# Tuning a nanobody against a DUF1902 protein

The target is a DUF1902 domain-containing protein from Alphaproteobacteria.

Target sequence: MAEDFYVKAIWDPEAGVWCSESNIVGLVLETATLGEFENLARHFAPELLAENVGVHGAIPVRFEAAGGFDVIAA

Starting nanobody, numbered sequentially along the chain: QVQLVESGGGMVQPGGSLRLSCAASGFPFRDYFLSWVRRAPGKGPEWVSTIFRHSGRTNYADSVKGRFTISRDNAKNTLYLQMNSLKPEDTALYYCAASDNGYLPSHWGQGTQVTVSS

Structure prediction before any mutation:
């Protein structure tokens, strides 16, 4: 494998969404929850790897997430 | 009735600049990822750039990075591509496209021709 593929979910507090950063060409995501983010990344990455990068088969993809949250303490 | 209408194409000498526009209607523009895709003569479609729907993040193909700038104006429902330092290899029909997550475009324009020749 000539490349290590990754998908990073970055929380944007102003927009209220998790945003993608990835070296998988075409993988662009904005989701309200991290769970939805991972589900969509897993759904679309195979097609984009095959179509835009030209790789096939079992491809390891590193997943990272960076963000925070606010809480209200009663 | 969804519409995406590109404009601003034309003929320009190498090293020149052009600004493409894409006027959108019939869908909630601010909620879509927007992309430019180009098709050179005799070649398949080549992704050029994408701008995110809410965060405003931008991505570019390596072949245009540093020369092209994508932007959007949600108040005018318009997508832009500023193209500087144009090269003959940038000659293509440029399409704007709108998509939801995963970059599977649901709406496409008709294209605007950019020709770079001496």
């Amino acid at each position: 494998m000539a490349e290590d593929f990754y998908v990073k979910a970055i929380w944007d507090p102003e927009a209220g969404v998790w945003c993608s950063e990835s070296n998988i060409v075409g993988l662009v995501l904005e989701t309200a929850t991290l769970g939805e983010f991972e589900n969509l990344a897993r759904h679309f990455a195979p097609e984009l790897l095959a179509e835009n990068v030209g790789v096939h088969g079992a491809i390891p993809v590193r997943f990272e997430a960076a963000g925070g949250f606010d809480v209200i303490a009663a | 009735q969804v519409q995406l209408v590109e404009s601003g194409g034309g003929m320009v000498q190498p090293g020149g600049s052009l600004r493409l526009s894409c006027a959108a209607s019939g869908f909630p523009f601010r909620d879509y990822f927007l992309s430019w895709v180009r098709r050179a003569p005799g070649k398949g479609p080549e992704w050029v750039s994408t701008i995110f729907r809410h965060s405003g993040r931008t991505n570019y193909a390596d072949s245009v990075k540093g020369r092209f700038t994508i932007s959007r104006d949600n108040a005018k429902n318009t997508l832009y591509l500023q193209m500087n330092s144009l090269k003959p290899e940038d000659t293509a029909l440029y399409y704007c496209a709108a998509s939801d997550n995963g970059y599977l475009p649901s709406h496409w324009g008709q294209g605007t021709q950019v020709t770079v020749s001496s």

Every structure and binding outcome here is computed rather than measured.

## 1. R53E and S55I

The predicted effect of R53E with S55I on target engagement is negligible, so the starting design remains the incumbent. Both CDR2 positions lose their hydrogen bonds to target E30, and E53 puts a negative charge beside it. The pose shifts, though, and new contacts may compensate, including a salt bridge from binder R57 to target D12.

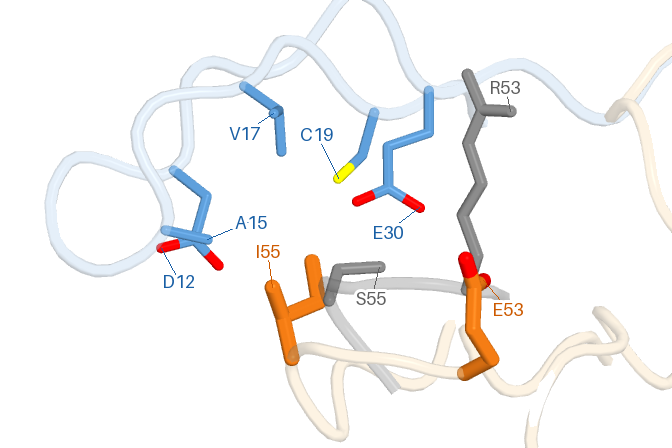
R53E and S55I near target D12 and E30, with old side chains gray, new ones orange and target residues blue. Each close-up shows one of several predicted models, with close polar atoms joined by dashes; the discussion ignores those that don't recur across predictions.

## 2. G102P and P105L

With G102P and P105L in CDR3, predicted binding goes up, and this candidate becomes the incumbent. Position 102 trades a backbone hydrogen bond with target V28 for packing against L29. L105 reaches target G26, where proline had no stable contact.

The pose shifts, bringing framework V37 onto target V25 and framework W47 onto target E21 and S22. This broader footprint may outweigh the contacts lost around target E30.

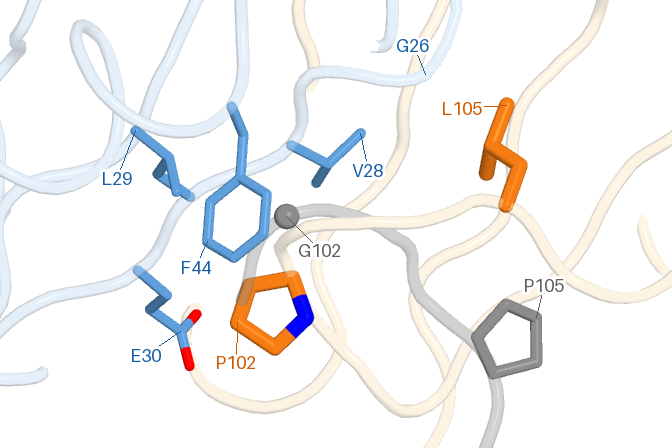
G102P and P105L beside target G26, V28 and L29.

## 3. F52Y and Y103P

F52Y and Y103P make the nanobody bind far worse in the prediction. In the incumbent, F52 of CDR2 rests on target C19, S20 and V28, while Y103 of CDR3 meets target F44. The candidate has no reliable pose, so contacts cannot tell us which mutation is responsible.

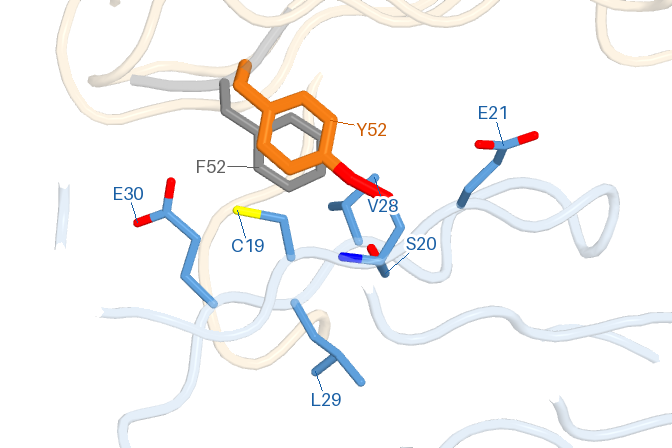
F52Y near target C19, S20 and V28.

## 4. F52A and Y103P

The F52A and Y103P variant is dropped, with far weaker predicted binding. Alanine removes the ring that covers target C19, S20 and V28, a plausible cost. Again the binder cannot be placed with confidence, and the two mutations cannot be separated.

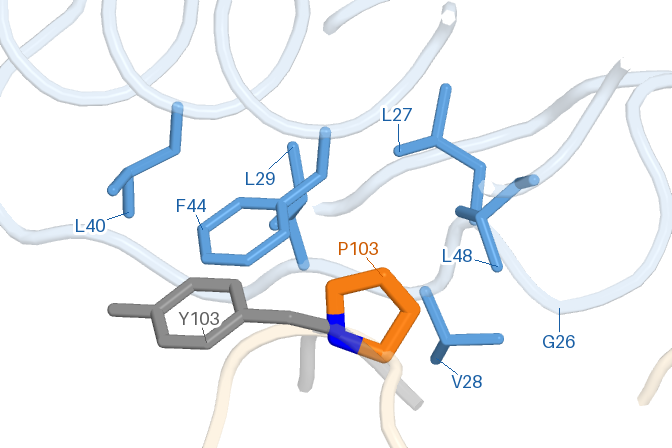
Y103P near target V28, L29 and F44.

## 5. F33V and Y103R

F33V with Y103R improves predicted engagement, and both are carried forward. In CDR1, the smaller V33 keeps target V28 but lets go of E30. R103 still lies against target F44, presumably using its long hydrocarbon stem.

Binder F52 trades target V28 for E30, and framework P45 gains target V25. The benefit may come from this resettling as much as from either side chain.

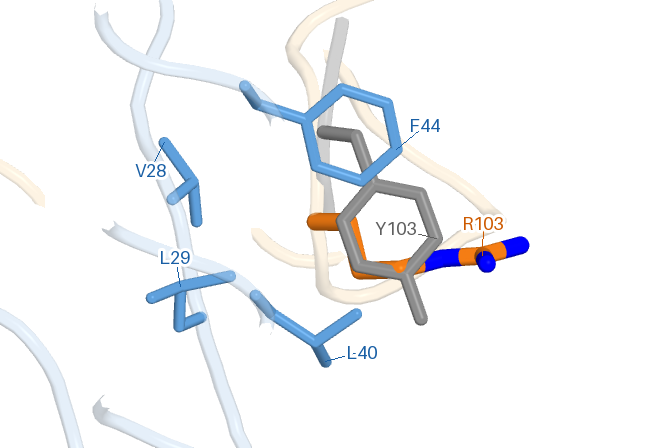
Y103R beside target L40 and F44.

## 6. F52R and R53N

With F52R and R53N, predicted binding falls sharply. R52 keeps contact with target C19, hydrogen-bonds to S20 and forms a salt bridge with E30. N53 loses the bridge that the incumbent's R53 makes to that same glutamate. The new polar contacts look attractive, but apparently cannot replace an aromatic ring with an arginine beside it.

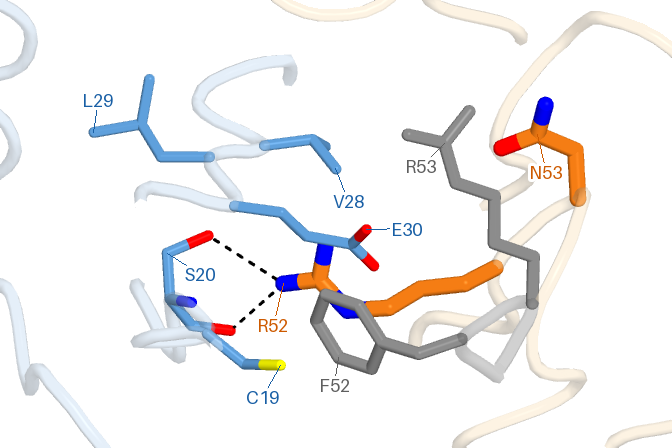
F52R and R53N near target C19, S20 and E30.

## 7. F52L and P102F

F52L and P102F are expected to make binding much worse, and no trustworthy pose emerges. Leucine is hydrophobic but lacks the flat face that F52 presents to target C19, S20 and E30. Phenylalanine adds bulk where P102 only grazes target V28, L29 and E30. Either could disturb the fit.

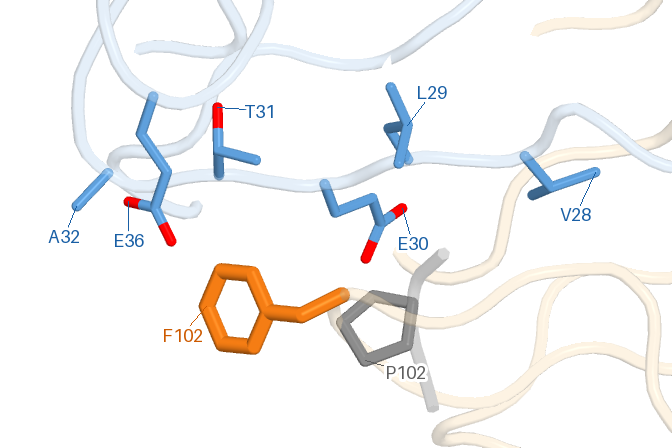
P102F near target V28, L29 and E30.

## 8. F52N and N59L

The F52N and N59L candidate is set aside, with far poorer modelled binding. N52 hydrogen-bonds to target D12 but abandons the ring's packing site. L59 stays against target E21, yet its side chain cannot make asparagine's hydrogen bond to the target S20 backbone. Both changes probably loosen the hold on this strand.

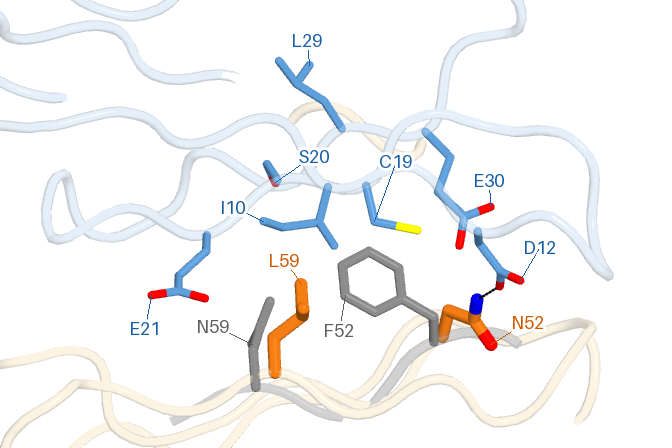
F52N and N59L near target D12, S20 and E21.

## 9. F52N and N59K

F52N with N59K greatly reduces predicted engagement. Lysine could in principle pair with target E21, but the pose is too uncertain to show it. Like the previous candidate, this one removes both the F52 ring and the N59 amide, so either loss may matter.

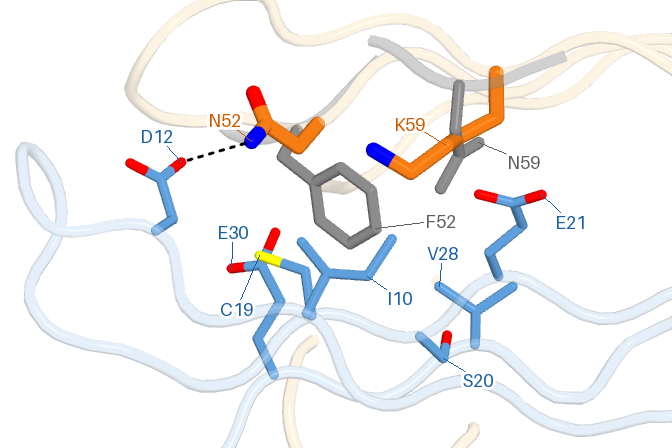
F52N and N59K near target C19, S20 and E21.

## 10. F52M and S55Y

With F52M and S55Y, computed binding drops steeply. The flexible M52 only brushes target C19, S20 and E30. Y55 lies against target E14 and A15 but loses serine's hydrogen bond to D12. Framework contacts with target V25 and E21 also go, suggesting that the damage spreads beyond CDR2.

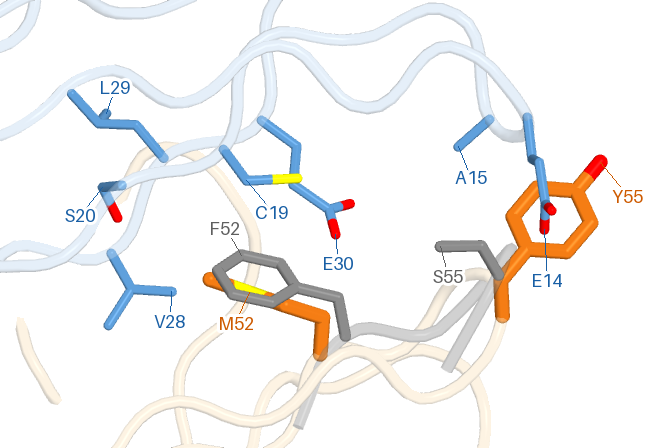
F52M and S55Y near target E14, A15 and C19.

## 11. P102G and S106G

P102G and S106G make little difference to predicted binding, and the incumbent stays. Glycine at 102 restores the backbone hydrogen bond to target V28, and binder N101 regains target L29, E30 and L40. Binder L104, however, leaves target F44 and L48, so the trade appears even. Position 106 has no lasting contact either way.

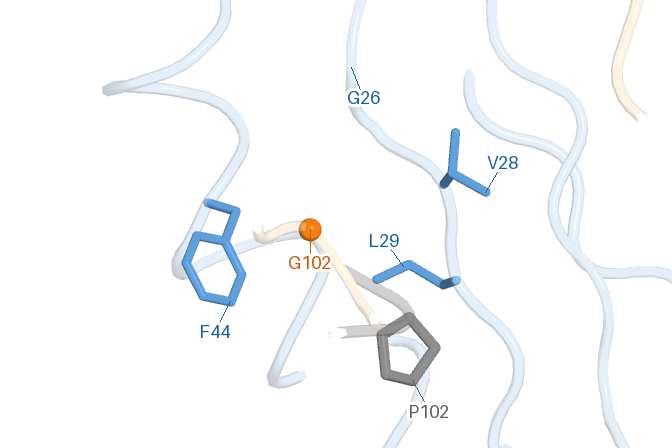
P102G near target V28 and L29, with the old binder overlaid on the new pose.

## 12. R53Y and R103V

The R53Y and R103V variant is rejected for weaker predicted binding. Y53 cannot keep the salt bridge to target E30, and the short V103 hardly reaches target F44. Binder H54 picks up a hydrogen bond to target E30, apparently too little to cover those losses.

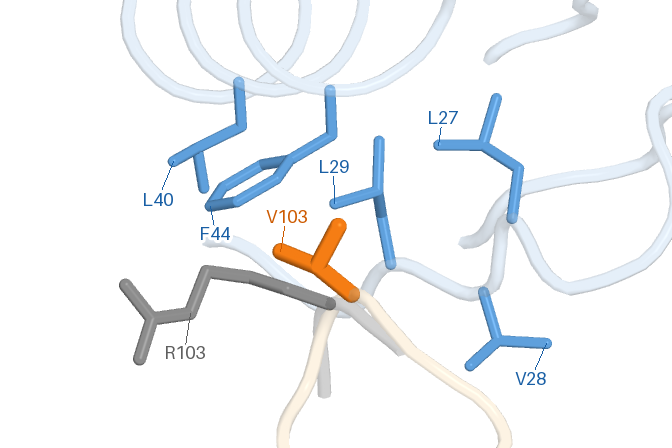
R103V near target V28 and F44.

## 13. F52A and R103Y

F52A with R103Y leaves predicted engagement far below the incumbent's. Y103 looks well placed, touching target L40 and F44 and making a backbone hydrogen bond with V28. A52 loses all the ring's contacts, and binder R57 slips off target C19, which makes CDR2 the likelier source of the decline.

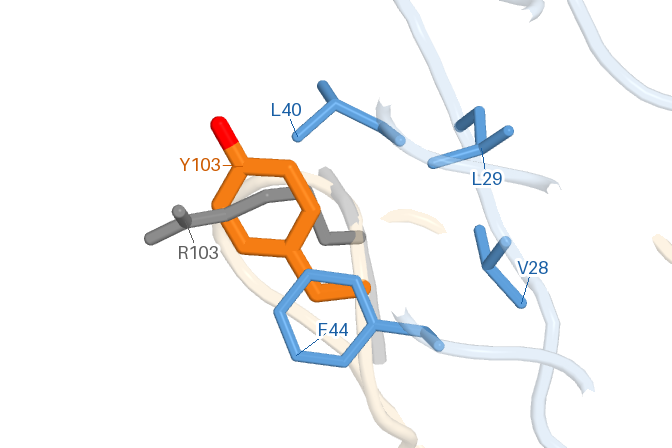
R103Y beside target V28, L40 and F44.

## 14. R103P and L104V

With R103P and L104V, predicted binding rises, giving a new incumbent. P103 keeps target F44, adds L29 and forms a backbone hydrogen bond with V28. Proline has no amide hydrogen, so it must accept this bond through its carbonyl. V104 retains leucine's contacts with target F44 and L48.

Compact, less flexible residues may suit this hydrophobic patch. The result also points toward position 52 in candidates 3 and 4, although their backgrounds differ.

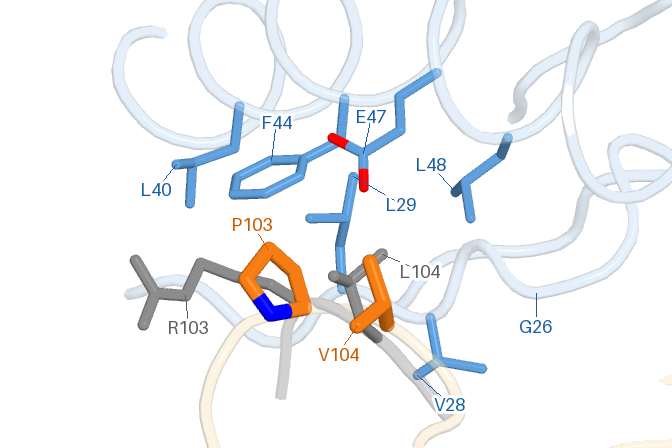
R103P and L104V beside target V28, L29, F44 and L48.

## 15. F52Q and S55H

F52Q and S55H make modelled binding far weaker. Q52 holds target C19 but loses S20 and E30, while H55 hydrogen-bonds to target E14 instead of D12. Binder N59 also loses its bond to the target S20 backbone, hinting that the ring helps seat its neighbors.

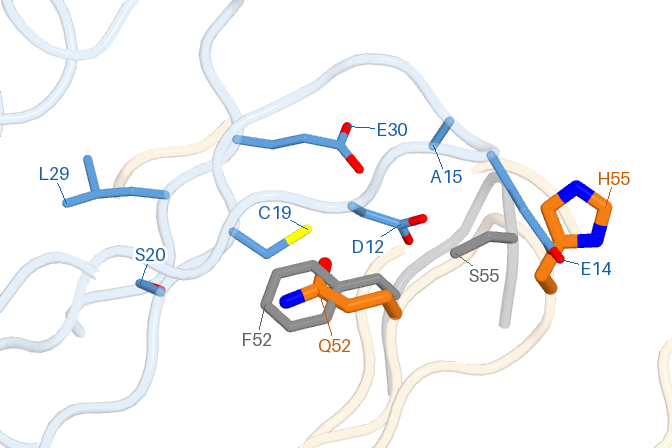
F52Q and S55H near target D12, E14 and C19.

## 16. R53N and V104F

The R53N and V104F candidate is discarded, as its predicted binding is much worse. F104 touches target F44 and L48 just as valine does, so its bulk finds no new partner. N53 gives up the salt bridge to target E30, the clearest visible loss, though a poor fit at 104 may contribute.

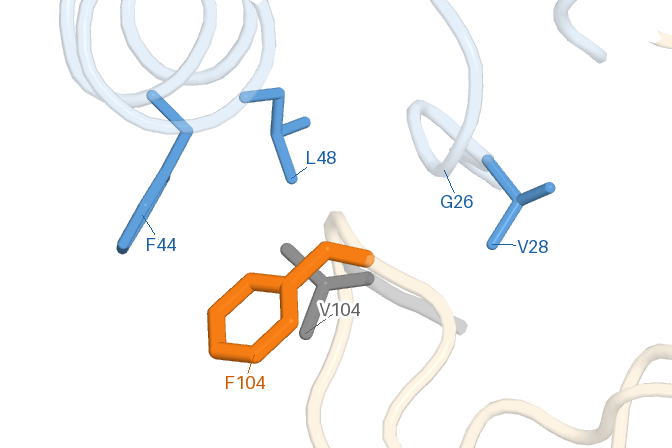
V104F beside target F44 and L48.

## 17. H54Q and P103W

H54Q with P103W reduces predicted engagement. Position 54 stays at the fringe of the interface. W103 preserves proline's contacts and adds target L40, and binder P102 gains a backbone hydrogen bond with target E30. The contacts do not explain this decline.

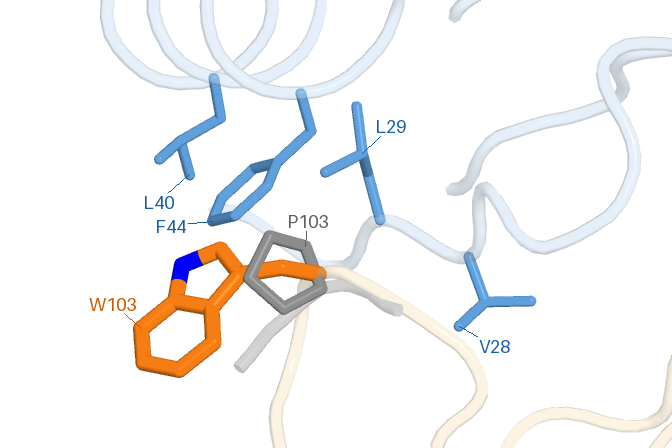
P103W beside target L29, L40 and F44.

## 18. R53H and P103D

With R53H and P103D, computed binding goes down. H53 offers target E30 a hydrogen bond in place of a salt bridge. D103 keeps the backbone bond to target V28 but loses L29, and a carboxylate against target F44 is probably costly to strip of water.

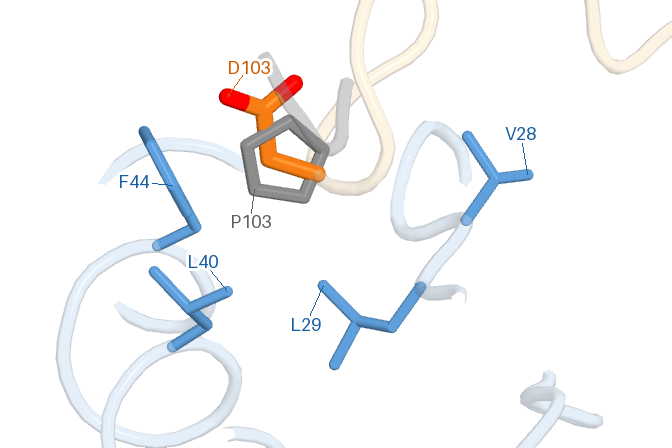
P103D near target V28, L29 and F44.

## 19. R53F and P103L

R53F and P103L are predicted to make binding far worse. F53 only skims target E30, and binder S55 loses its hydrogen bond to target D12 while gaining one to E30. L103 keeps target V28 and F44 but swaps L29 for L40. The missing salt bridge and a looser CDR3 could both contribute.

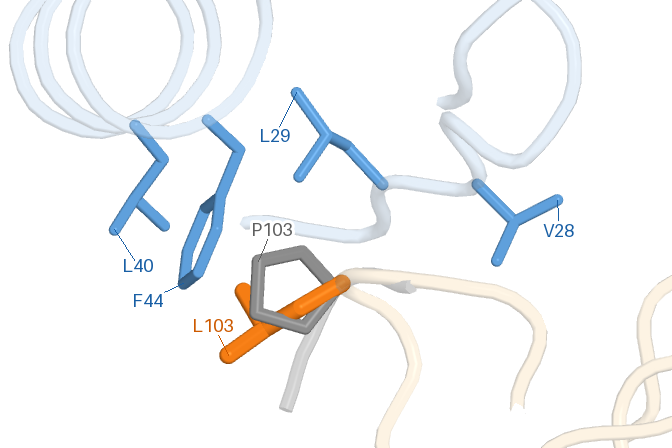
P103L near target L29, L40 and F44.

## What this target wants

The best design is candidate 14, which carries F33V, G102P, Y103P, L104V and P105L relative to the start. Its predicted binding is far better than the starting nanobody's, with moderate confidence in the modelled interface.

Final sequence: QVQLVESGGGMVQPGGSLRLSCAASGFPFRDYVLSWVRRAPGKGPEWVSTIFRHSGRTNYADSVKGRFTISRDNAKNTLYLQMNSLKPEDTALYYCAASDNPPVLSHWGQGTQVTVSS

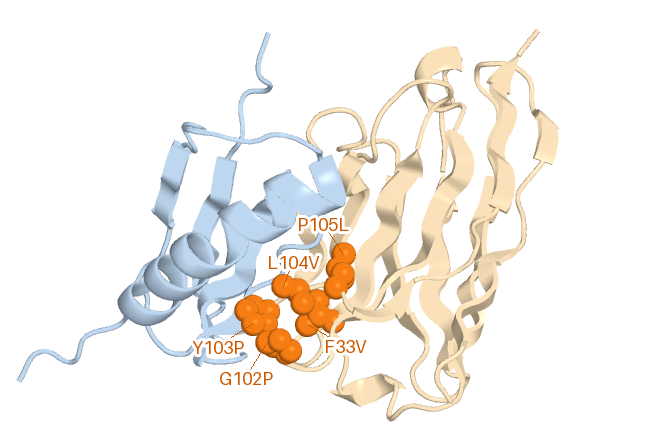
The final complex, with the target pale blue, the binder pale orange and side chains that differ from the start as orange spheres.

In CDR2, the predictions favor phenylalanine at 52, lying across target C19, S20 and E30. Every candidate that replaces it fares far worse, though each also carries a second mutation. They also favor arginine at 53, paired with target E30. Candidates that remove this salt bridge all decline, whereas the starting design, which lacks it, tolerates R53E with S55I. Small polar residues at 55 and 59 supply hydrogen bonds to target D12 and the S20 backbone.

In CDR3, the predictions favor compact hydrophobic residues. P103 and V104 cover target L29, F44 and L48, while the backbones of P103 and L105 bond to target V28 and G26. Position 102 seems to accept proline or glycine. Elsewhere, hydrophobic V33 meets target V28, framework V37 and P45 cover target V25, and framework W47 spans target E21 to N23. Binder K65 adds a salt bridge to target E21.

The predictions argue against replacing the ring at 52 or removing the charge at 53, and give no support to extra bulk at 103 or 104 or an acid at 103. They favor an intact aromatic and charged pair in CDR2, with a compact CDR3 settled between the target's strand and helix.